The starting design is an antibody Fv modelled against a Coprobacillaceae transposase IS891/IS1136/IS1341 domain-containing protein, of which the sequence here may represent a single domain. All structures and effects on binding described below are inferred by computation, and none has been observed in an experiment.

Target sequence: METVDREVGIEIDIVECIFTINGLSIQRVDVLENIEKLEKQLLRQKRRLSRKEQNSNNSKAVLEKIKKIENKLDNVYNDYMNKCISVVIKSNPSCVVIVENNQKFLQKYYEFVIRMKVRCKMHGIEFKVLNTYA

Starting design: VH: EVQLVQSGAEVKKPGSSVKVSCKASGGSIEYYLTSWVRQAPGQGLEWMGAIAAAVGAINYAQKFQGRVTITADESTSTAYMELSSLRSEDTAVYYCARAAPGKLVLQYWGQGTLVTVSS VL: NFMLTQPHSVSESPGKTVTISCTRSSGSIESNDVQWYQQRPGSAPTTVIYEDVFRPSGVPDRFSGSIDSSSNSASLTISGLKTEDEADYYCQSIDYSKRSFVFGGGTKLTVL

The predicted pose of the binder on its target:
Amino acid sequence: METVDREVGIEIDIVECIFTINGLSIQRVDVLENIEKLEKQLLRQKRRLSRKEQNSNNSKAVLEKIKKIENKLDNVYNDYMNKCISVVIKSNPSCVVIVENNQKFLQKYYEFVIRMKVRCKMHGIEFKVLNTYA
Amino acid sequence: EVQLVQSGAEVKKPGSSVKVSCKASGGSIEYYLTSWVRQAPGQGLEWMGAIAAAVGAINYAQKFQGRVTITADESTSTAYMELSSLRSEDTAVYYCARAAPGKLVLQYWGQGTLVTVSS
Amino acid sequence: NFMLTQPHSVSESPGKTVTISCTRSSGSIESNDVQWYQQRPGSAPTTVIYEDVFRPSGVPDRFSGSIDSSSNSASLTISGLKTEDEADYYCQSIDYSKRSFVFGGGTKLTVL
């Protein structure tokens, strides 16, 4: 059987829904379009809120709608991230290396890195982040 | 519940350096973004930089680039901010603040550390 | 970085409503979430609004946040003002292109 350690380099563009494995990139346009649709709905509700009387029953109803849209967005991101992670874990690498990118301050990028790290630990896979410390 | 405890007040001479610590209780430091924010007497909040160890990230505000060093020691759950070449205008209260896991809002704040720079 | 501009001070009587503005200098206010912090004298800031509109647990519902694209601003509104609301208030956002946190200059709220 194979005795050679195999590193897998990954990069995720959570904004464009592009996942790169060893330089090969795949964009989930369907996921991106769904996210964009939900974000437009979210902005419409936030604009409605600015027009409502503060602390009214109507403003509370709009806040509940905003919360529901945020939950839907979370679900879409979580599903996308979990599927990306599963593809990598199923390939059974000896080590996963995340390539640093300009999205490291994004909440969903942060969540992706943590989830990948946890899944690697569960499967005995070594996990590294390319260090950009000054 | 995360509590952030910072090192005590310091009096420094111009041209020297200060290193402020920020120890977290409860939870691993590597999963939080830790920011350093200062406030000069009578002034507003000024972001200095942040470290997110889990994603291998350190970013500094341009104003402080070259003078500030932010580090973390995961074994002791402690973040550090070191500011060099101190001037009198660096007299301020220095805060560490942390975003909750998966958030970028600074939900947890240390008590602040007064650094006085005087001759 | 873009800048966030707040009025230096606002004042209002107990029981009334005050609105504190936070105007973004370039790019859209809608592009980046806005947080609001309250800071009483001698204390560290605490969060009163996050992600434009949400209150953390324990923050009274008389605190509300909103955004307005036409003025390119966020607002913190405090209704039913109490003397304990007297504090400095800061808006904050994130400039992703510069990978930095941006604070507004702060607003001193006086309750007279």

Residues are numbered sequentially along each chain. Binder residues carry the prefix VH or VL, and those without a prefix belong to the target.

VL lies along a helical stretch of the target, where VL E30 forms a salt bridge with R47, VL D33 and VL D52 pair with K46, and VL V53 rests against L49, L63 and I66. Its framework reaches S50, Q54 and N55, while CDR-L3 gathers around the loop residue F105. VH meets another helix, with VH V55 against Y110 and V113, VH Y31 against I114, and VH E30 paired with K117.

The first variant carries VH A57S in CDR-H2, where the alanine has no steady contact with the target. Predicted affinity is higher, and the mutation is kept. The serine only grazes E100 and F105, and contacts shift around Q107. A small polar side chain may suit this edge of the interface, but the contacts offer no clear explanation.

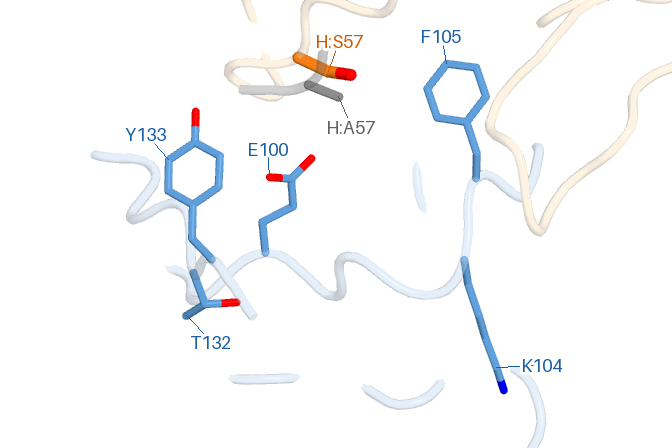
VH A57S is shown with the old side chain in gray, the new one in orange, and target residues including E100 and F105 in blue. Dashes in these pictures mark polar contacts in a single prediction; a bond that most other predictions lack is treated as absent in the text.

In CDR-L2, VL F54H replaces a phenylalanine that lies against I66, K67 and E70. The mutation is predicted to boost binding and is carried forward. Histidine gives up I66 and K67 but stays against E70 and hydrogen bonds to it, suggesting that a polar ring is a better neighbour for this carboxylate.

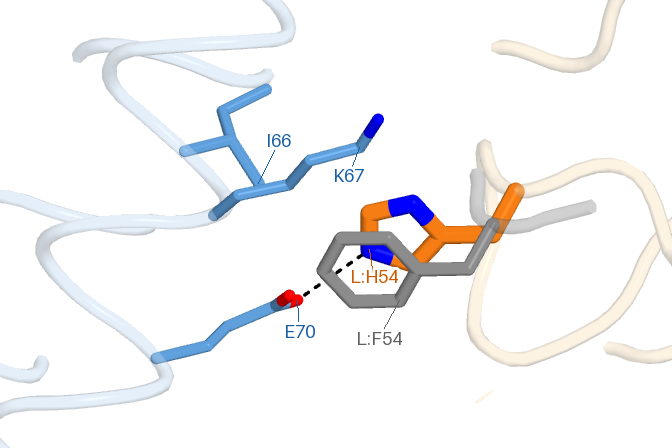
VL F54H is shown with target residues I66, K67 and E70.

VH I58V shortens a CDR-H2 side chain that only brushes Y133. Predicted affinity is essentially unchanged, so the isoleucine stays. Valine makes no steady contact, which implies that the touch on Y133 contributes little.

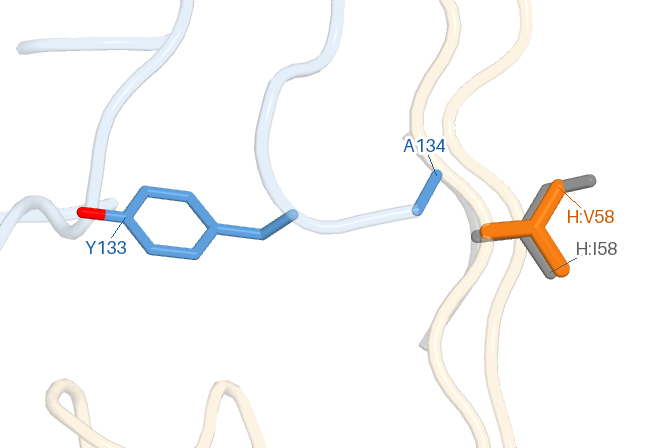
VH I58V appears beside target residues Y133 and A134.

The next variant combines VH Y31N, at the CDR-H1 tyrosine resting on I114, with VL S100H, at a CDR-L3 serine that skims F105. The pair is predicted to leave binding about the same and is not adopted. The asparagine still meets I114, whereas the histidine has no stable partner. A smaller neutral residue may suffice against I114, although opposing effects of the two mutations could cancel.

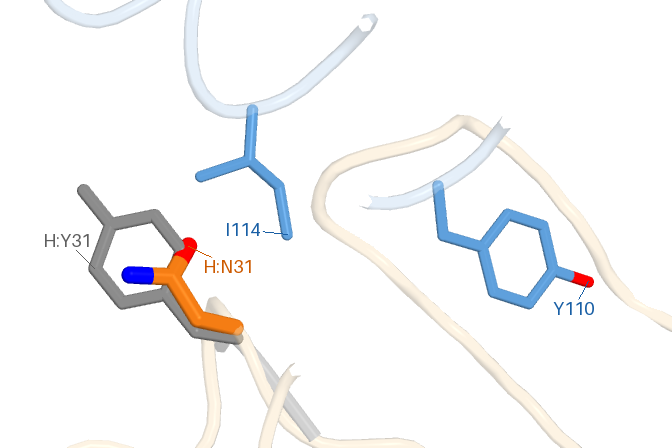
VH Y31N is drawn with target residues Y110 and I114.

VH A52L enlarges a CDR-H2 alanine that already touches Y110. With leucine, predicted affinity is higher, and this becomes the best design so far. The contact with Y110 persists, VH S57 now lies against that tyrosine and hydrogen bonds to it, and VH Y31 reaches V118. The larger nonpolar side chain probably fills space beside the ring and helps seat the surrounding loop.

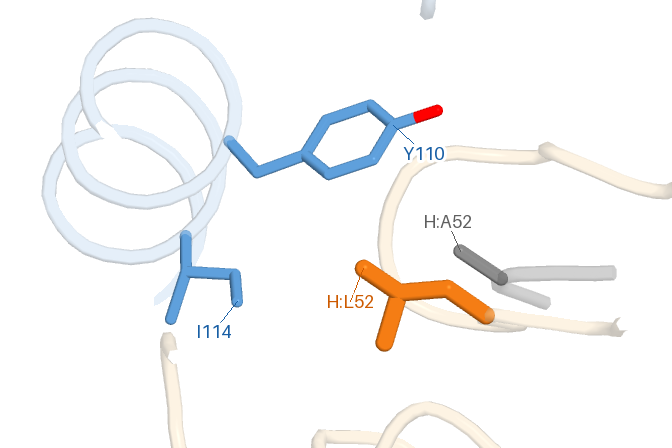
VH A52L is shown with target residues Y110 and I114.

VH Y31D puts an acid in place of the tyrosine that now covers I114 and V118. It is predicted to diminish binding, and the tyrosine is retained. Aspartate forms a salt bridge with K117 but leaves both hydrophobic residues, and VH S57 loses its hold on Y110. An extra ion pair with a lysine already engaged by VH E30 apparently cannot repay these losses.

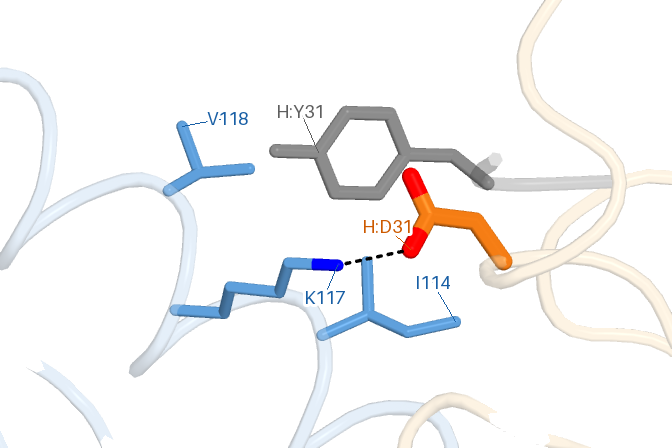
VH Y31D appears with target residues I114, K117 and V118.

VH E30D shortens the glutamate paired with K117, and in the same variant VH L104Y replaces a CDR-H3 leucine nestled among L106, Q107 and Y110. Predicted affinity is lower, and neither mutation is kept. The tyrosine retains those neighbours and hydrogen bonds to the backbone of F105 and Q107, but the aspartate loses contact with the target. The broken salt bridge is a plausible cause, though a cost from the bulkier ring cannot be excluded.

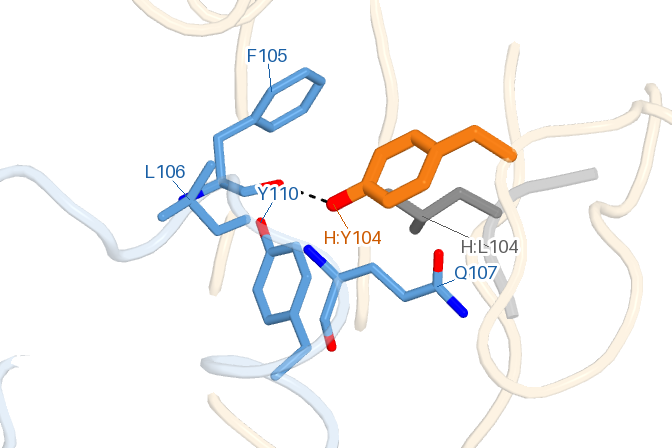
VH L104Y is shown among target residues F105, L106, Q107 and Y110.

Also in CDR-H3, VH K103N removes a lysine that forms a salt bridge with E111. Little changes in predicted affinity, and the lysine remains. Asparagine makes only glancing contact with Q107, while VH W47 and VH N59 come against F105 and VH L104 loses some of its contacts. Either the salt bridge is worth little or the rearrangement compensates for it.

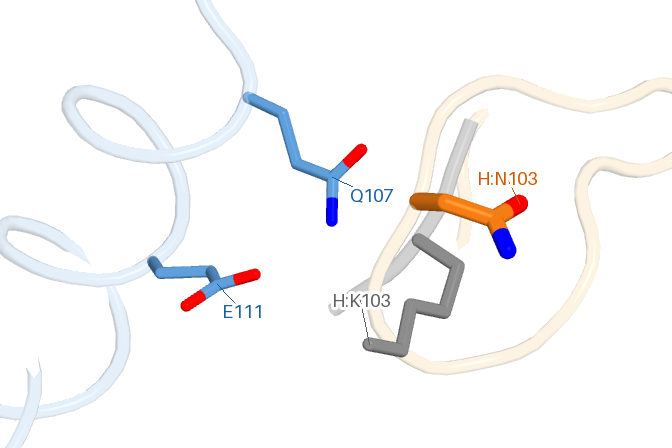
VH K103N is drawn with target residues Q107 and E111.

VH Y31W enlarges the ring over I114 and V118, and is paired with VL D52Y, which replaces the CDR-L2 aspartate bridging to K46. Together they are predicted to diminish binding sharply, and both are discarded. Tryptophan spans I114, K117 and V118, while the new tyrosine lies along K46 without complementing its charge. Losing that ion pair may be the main cost, but VH L104 also leaves Y110, and neither mutation is tested alone.

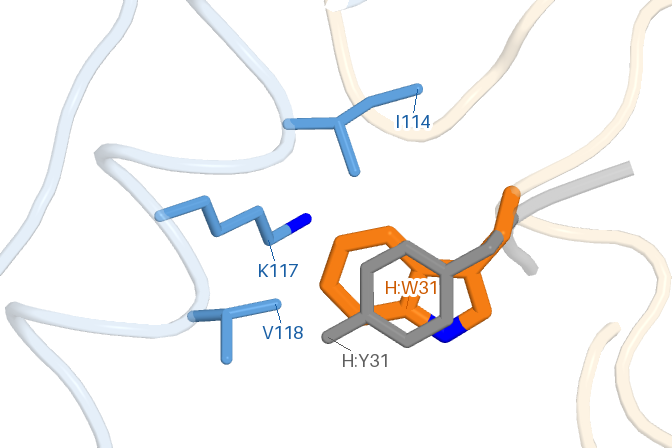
VH Y31W is shown with target residues I114, K117 and V118.

VL R99F alters a CDR-L3 arginine that, in the best design so far, forms a salt bridge with E100, hydrogen bonds to Y110 and lies against L106 and Y133. Predicted affinity is lower, so the arginine stays. Phenylalanine contacts only F105, and both VH V55 and VH S57 lose Y110. It seems that a ring cannot replace the reach and charge of arginine.

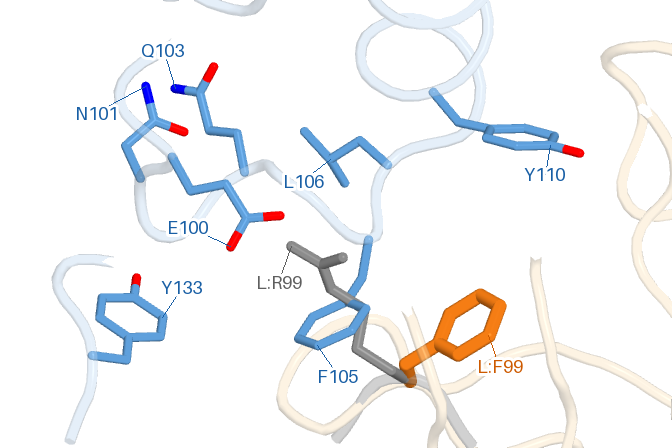
VL R99F appears with target residues including E100, F105, L106, Y110 and Y133.

VL R99I replaces the same arginine, this time alongside VL E30Y, at the CDR-L1 glutamate that touches L43 and pairs with R47. This variant has much lower predicted affinity and is set aside. The tyrosine keeps L43 and hydrogen bonds to the backbone of E39, while isoleucine settles against K104 and F105. The salt bridges to R47 and E100 are both gone, which probably contributes to the size of the drop, though their shares are unknown.

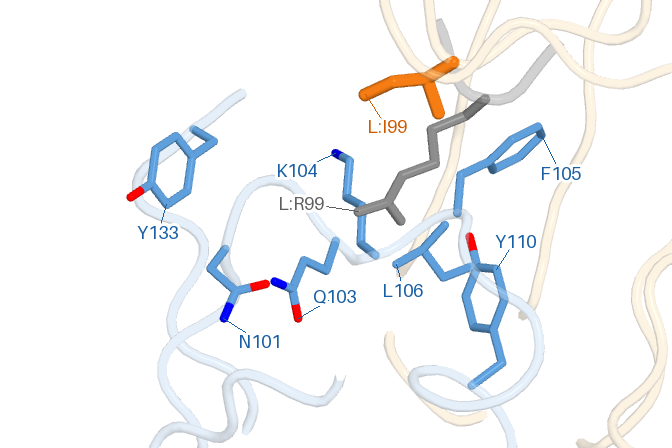
VL R99I is drawn with target residues including K104, F105, L106 and Y110.

VH L52Q exchanges the leucine against Y110 for a polar residue of similar size. The exchange is predicted to diminish binding and is not kept. Glutamine still meets Y110, but backbone hydrogen bonds from VH A54 to K117 and from VH L104 to Q107 disappear. The benefit of leucine therefore seems to depend on its nonpolar character as well as its size.

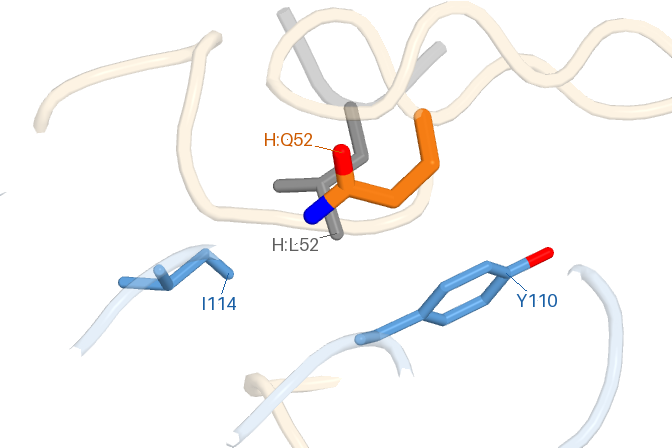
VH L52Q is shown beside target residues Y110 and I114.

Another variant joins VH A53S, at a CDR-H2 alanine in faint contact with K117, to VL Y96D, at a CDR-L3 tyrosine lying across K104, F105 and L106. Predicted affinity is higher, and both mutations enter the best design so far. The serine remains marginal, while aspartate keeps the tyrosine's neighbours and adds a hydrogen bond to the backbone of L106. A carboxylate is well suited to a backbone amide near a lysine, which could explain the gain, but the effect cannot be assigned to either mutation alone.

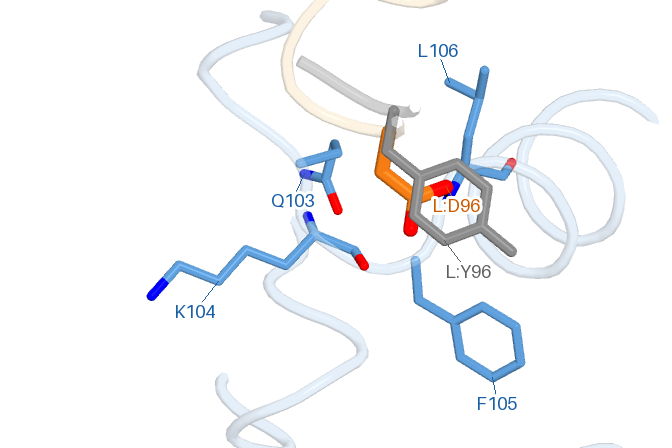
VL Y96D appears with target residues Q103, K104, F105 and L106.

VH V55F enlarges the CDR-H2 valine on Y110 and V113, while VL R99W replaces the arginine that pairs with E100 and touches L106 and Y133. The combination is predicted to diminish binding greatly and is dropped. Phenylalanine keeps V113 but trades Y110 for V129, tryptophan finds no steady contact, and VH S57 also parts from Y110. Removal of the arginine and disturbance around Y110 may both contribute.

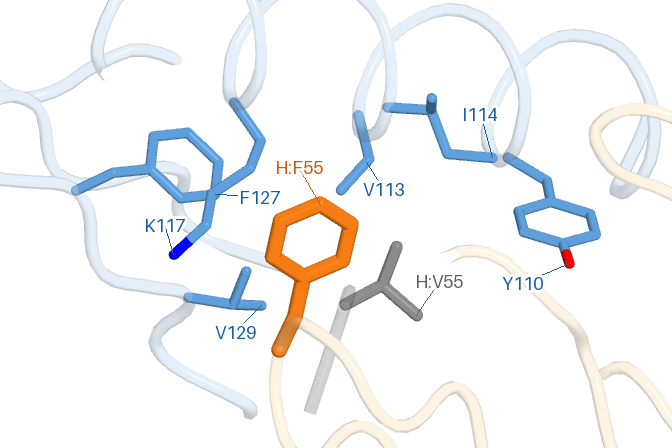
VH V55F is shown with target residues including Y110, V113 and V129.

VH L52R introduces a long, charged side chain where leucine meets Y110. Predicted affinity is lower, and leucine is retained. Arginine reaches both F105 and Y110, but VH L104 and VL D96 lose their contacts with L106. As with glutamine, a polar group here appears to unsettle neighbouring interactions.

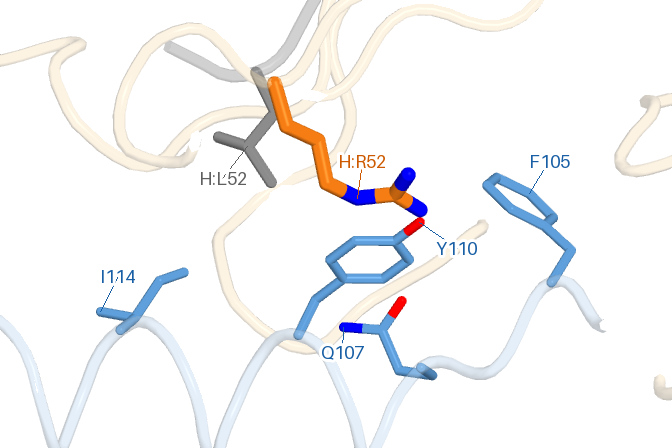
VH L52R is drawn with target residues F105, Q107, Y110 and I114.

VL R99L places an aliphatic residue where arginine engages E100, L106 and Y133. This mutation is predicted to diminish binding and is not adopted. Leucine merely brushes L106 and Y110 and cannot pair with E100, supporting the inference that this position needs length and a positive charge.

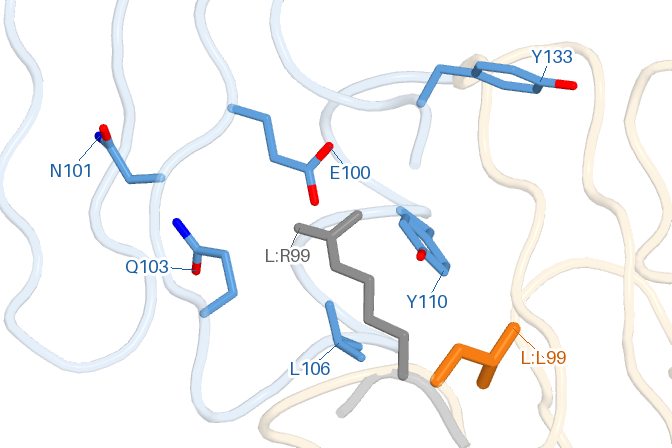
VL R99L appears with target residues including E100, L106, Y110 and Y133.

VL D33N neutralises a CDR-L1 aspartate that has only slight contact with K46 in the best design so far. Predicted affinity stays about level, and the aspartate is left in place. Asparagine touches K46 just as lightly, so the charge seems dispensable, perhaps because VL D52 already pairs with that lysine.

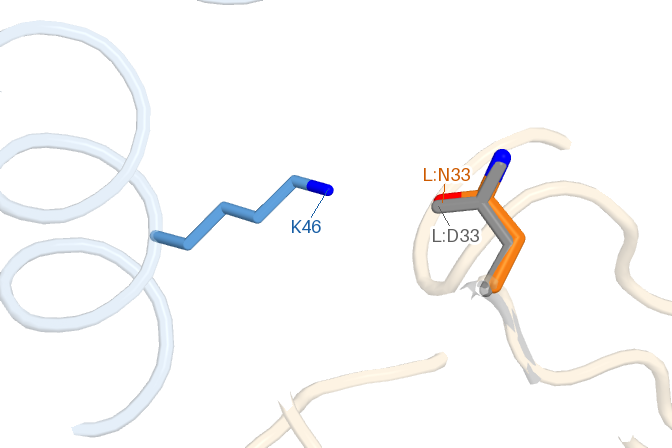
VL D33N is shown beside target residue K46.

The best design overall carries VH A52L, VH A53S, VH A57S, VL F54H and VL Y96D. Its predicted affinity is much higher than that of the starting design, and its interface is modelled with confidence.

Final design: VH: EVQLVQSGAEVKKPGSSVKVSCKASGGSIEYYLTSWVRQAPGQGLEWMGAILSAVGSINYAQKFQGRVTITADESTSTAYMELSSLRSEDTAVYYCARAAPGKLVLQYWGQGTLVTVSS VL: NFMLTQPHSVSESPGKTVTISCTRSSGSIESNDVQWYQQRPGSAPTTVIYEDVHRPSGVPDRFSGSIDSSSNSASLTISGLKTEDEADYYCQSIDDSKRSFVFGGGTKLTVL

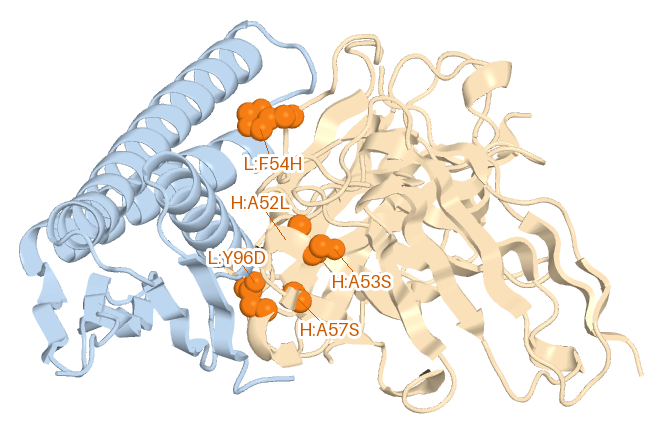
The whole final complex is shown with the target in pale blue, the binder in pale orange, and the side chains that differ from the start as orange spheres.

Against this target, the predictions favour moderately sized nonpolar side chains around Y110, supported by well-placed polar groups. Leucine at VH 52 is preferred to alanine, glutamine or arginine, and it shares Y110 with VH V55, VH L104 and a hydrogen-bonding serine at VH 57. VH 31 is better served by a neutral residue against I114 than by an acid. In VL, the predictions favour a hydrogen-bonding histidine at VL 54 facing E70, and aspartate at VL 96 against the backbone of L106, the latter tested only together with serine at VH 53.

Among the charged contacts, the arginine at VL 99 facing E100 has the clearest support. The acids at VH 30, VL 30 and VL 52, which pair with K117, R47 and K46 respectively, also appear worth keeping, although that evidence comes from combined mutations. The charges at VH 103 and VL 33 and the side-chain length at VH 58 seem to matter little. What the predictions most consistently disfavour is exchanging a well-seated salt bridge for aromatic or aliphatic bulk, even when the new side chain still touches the target.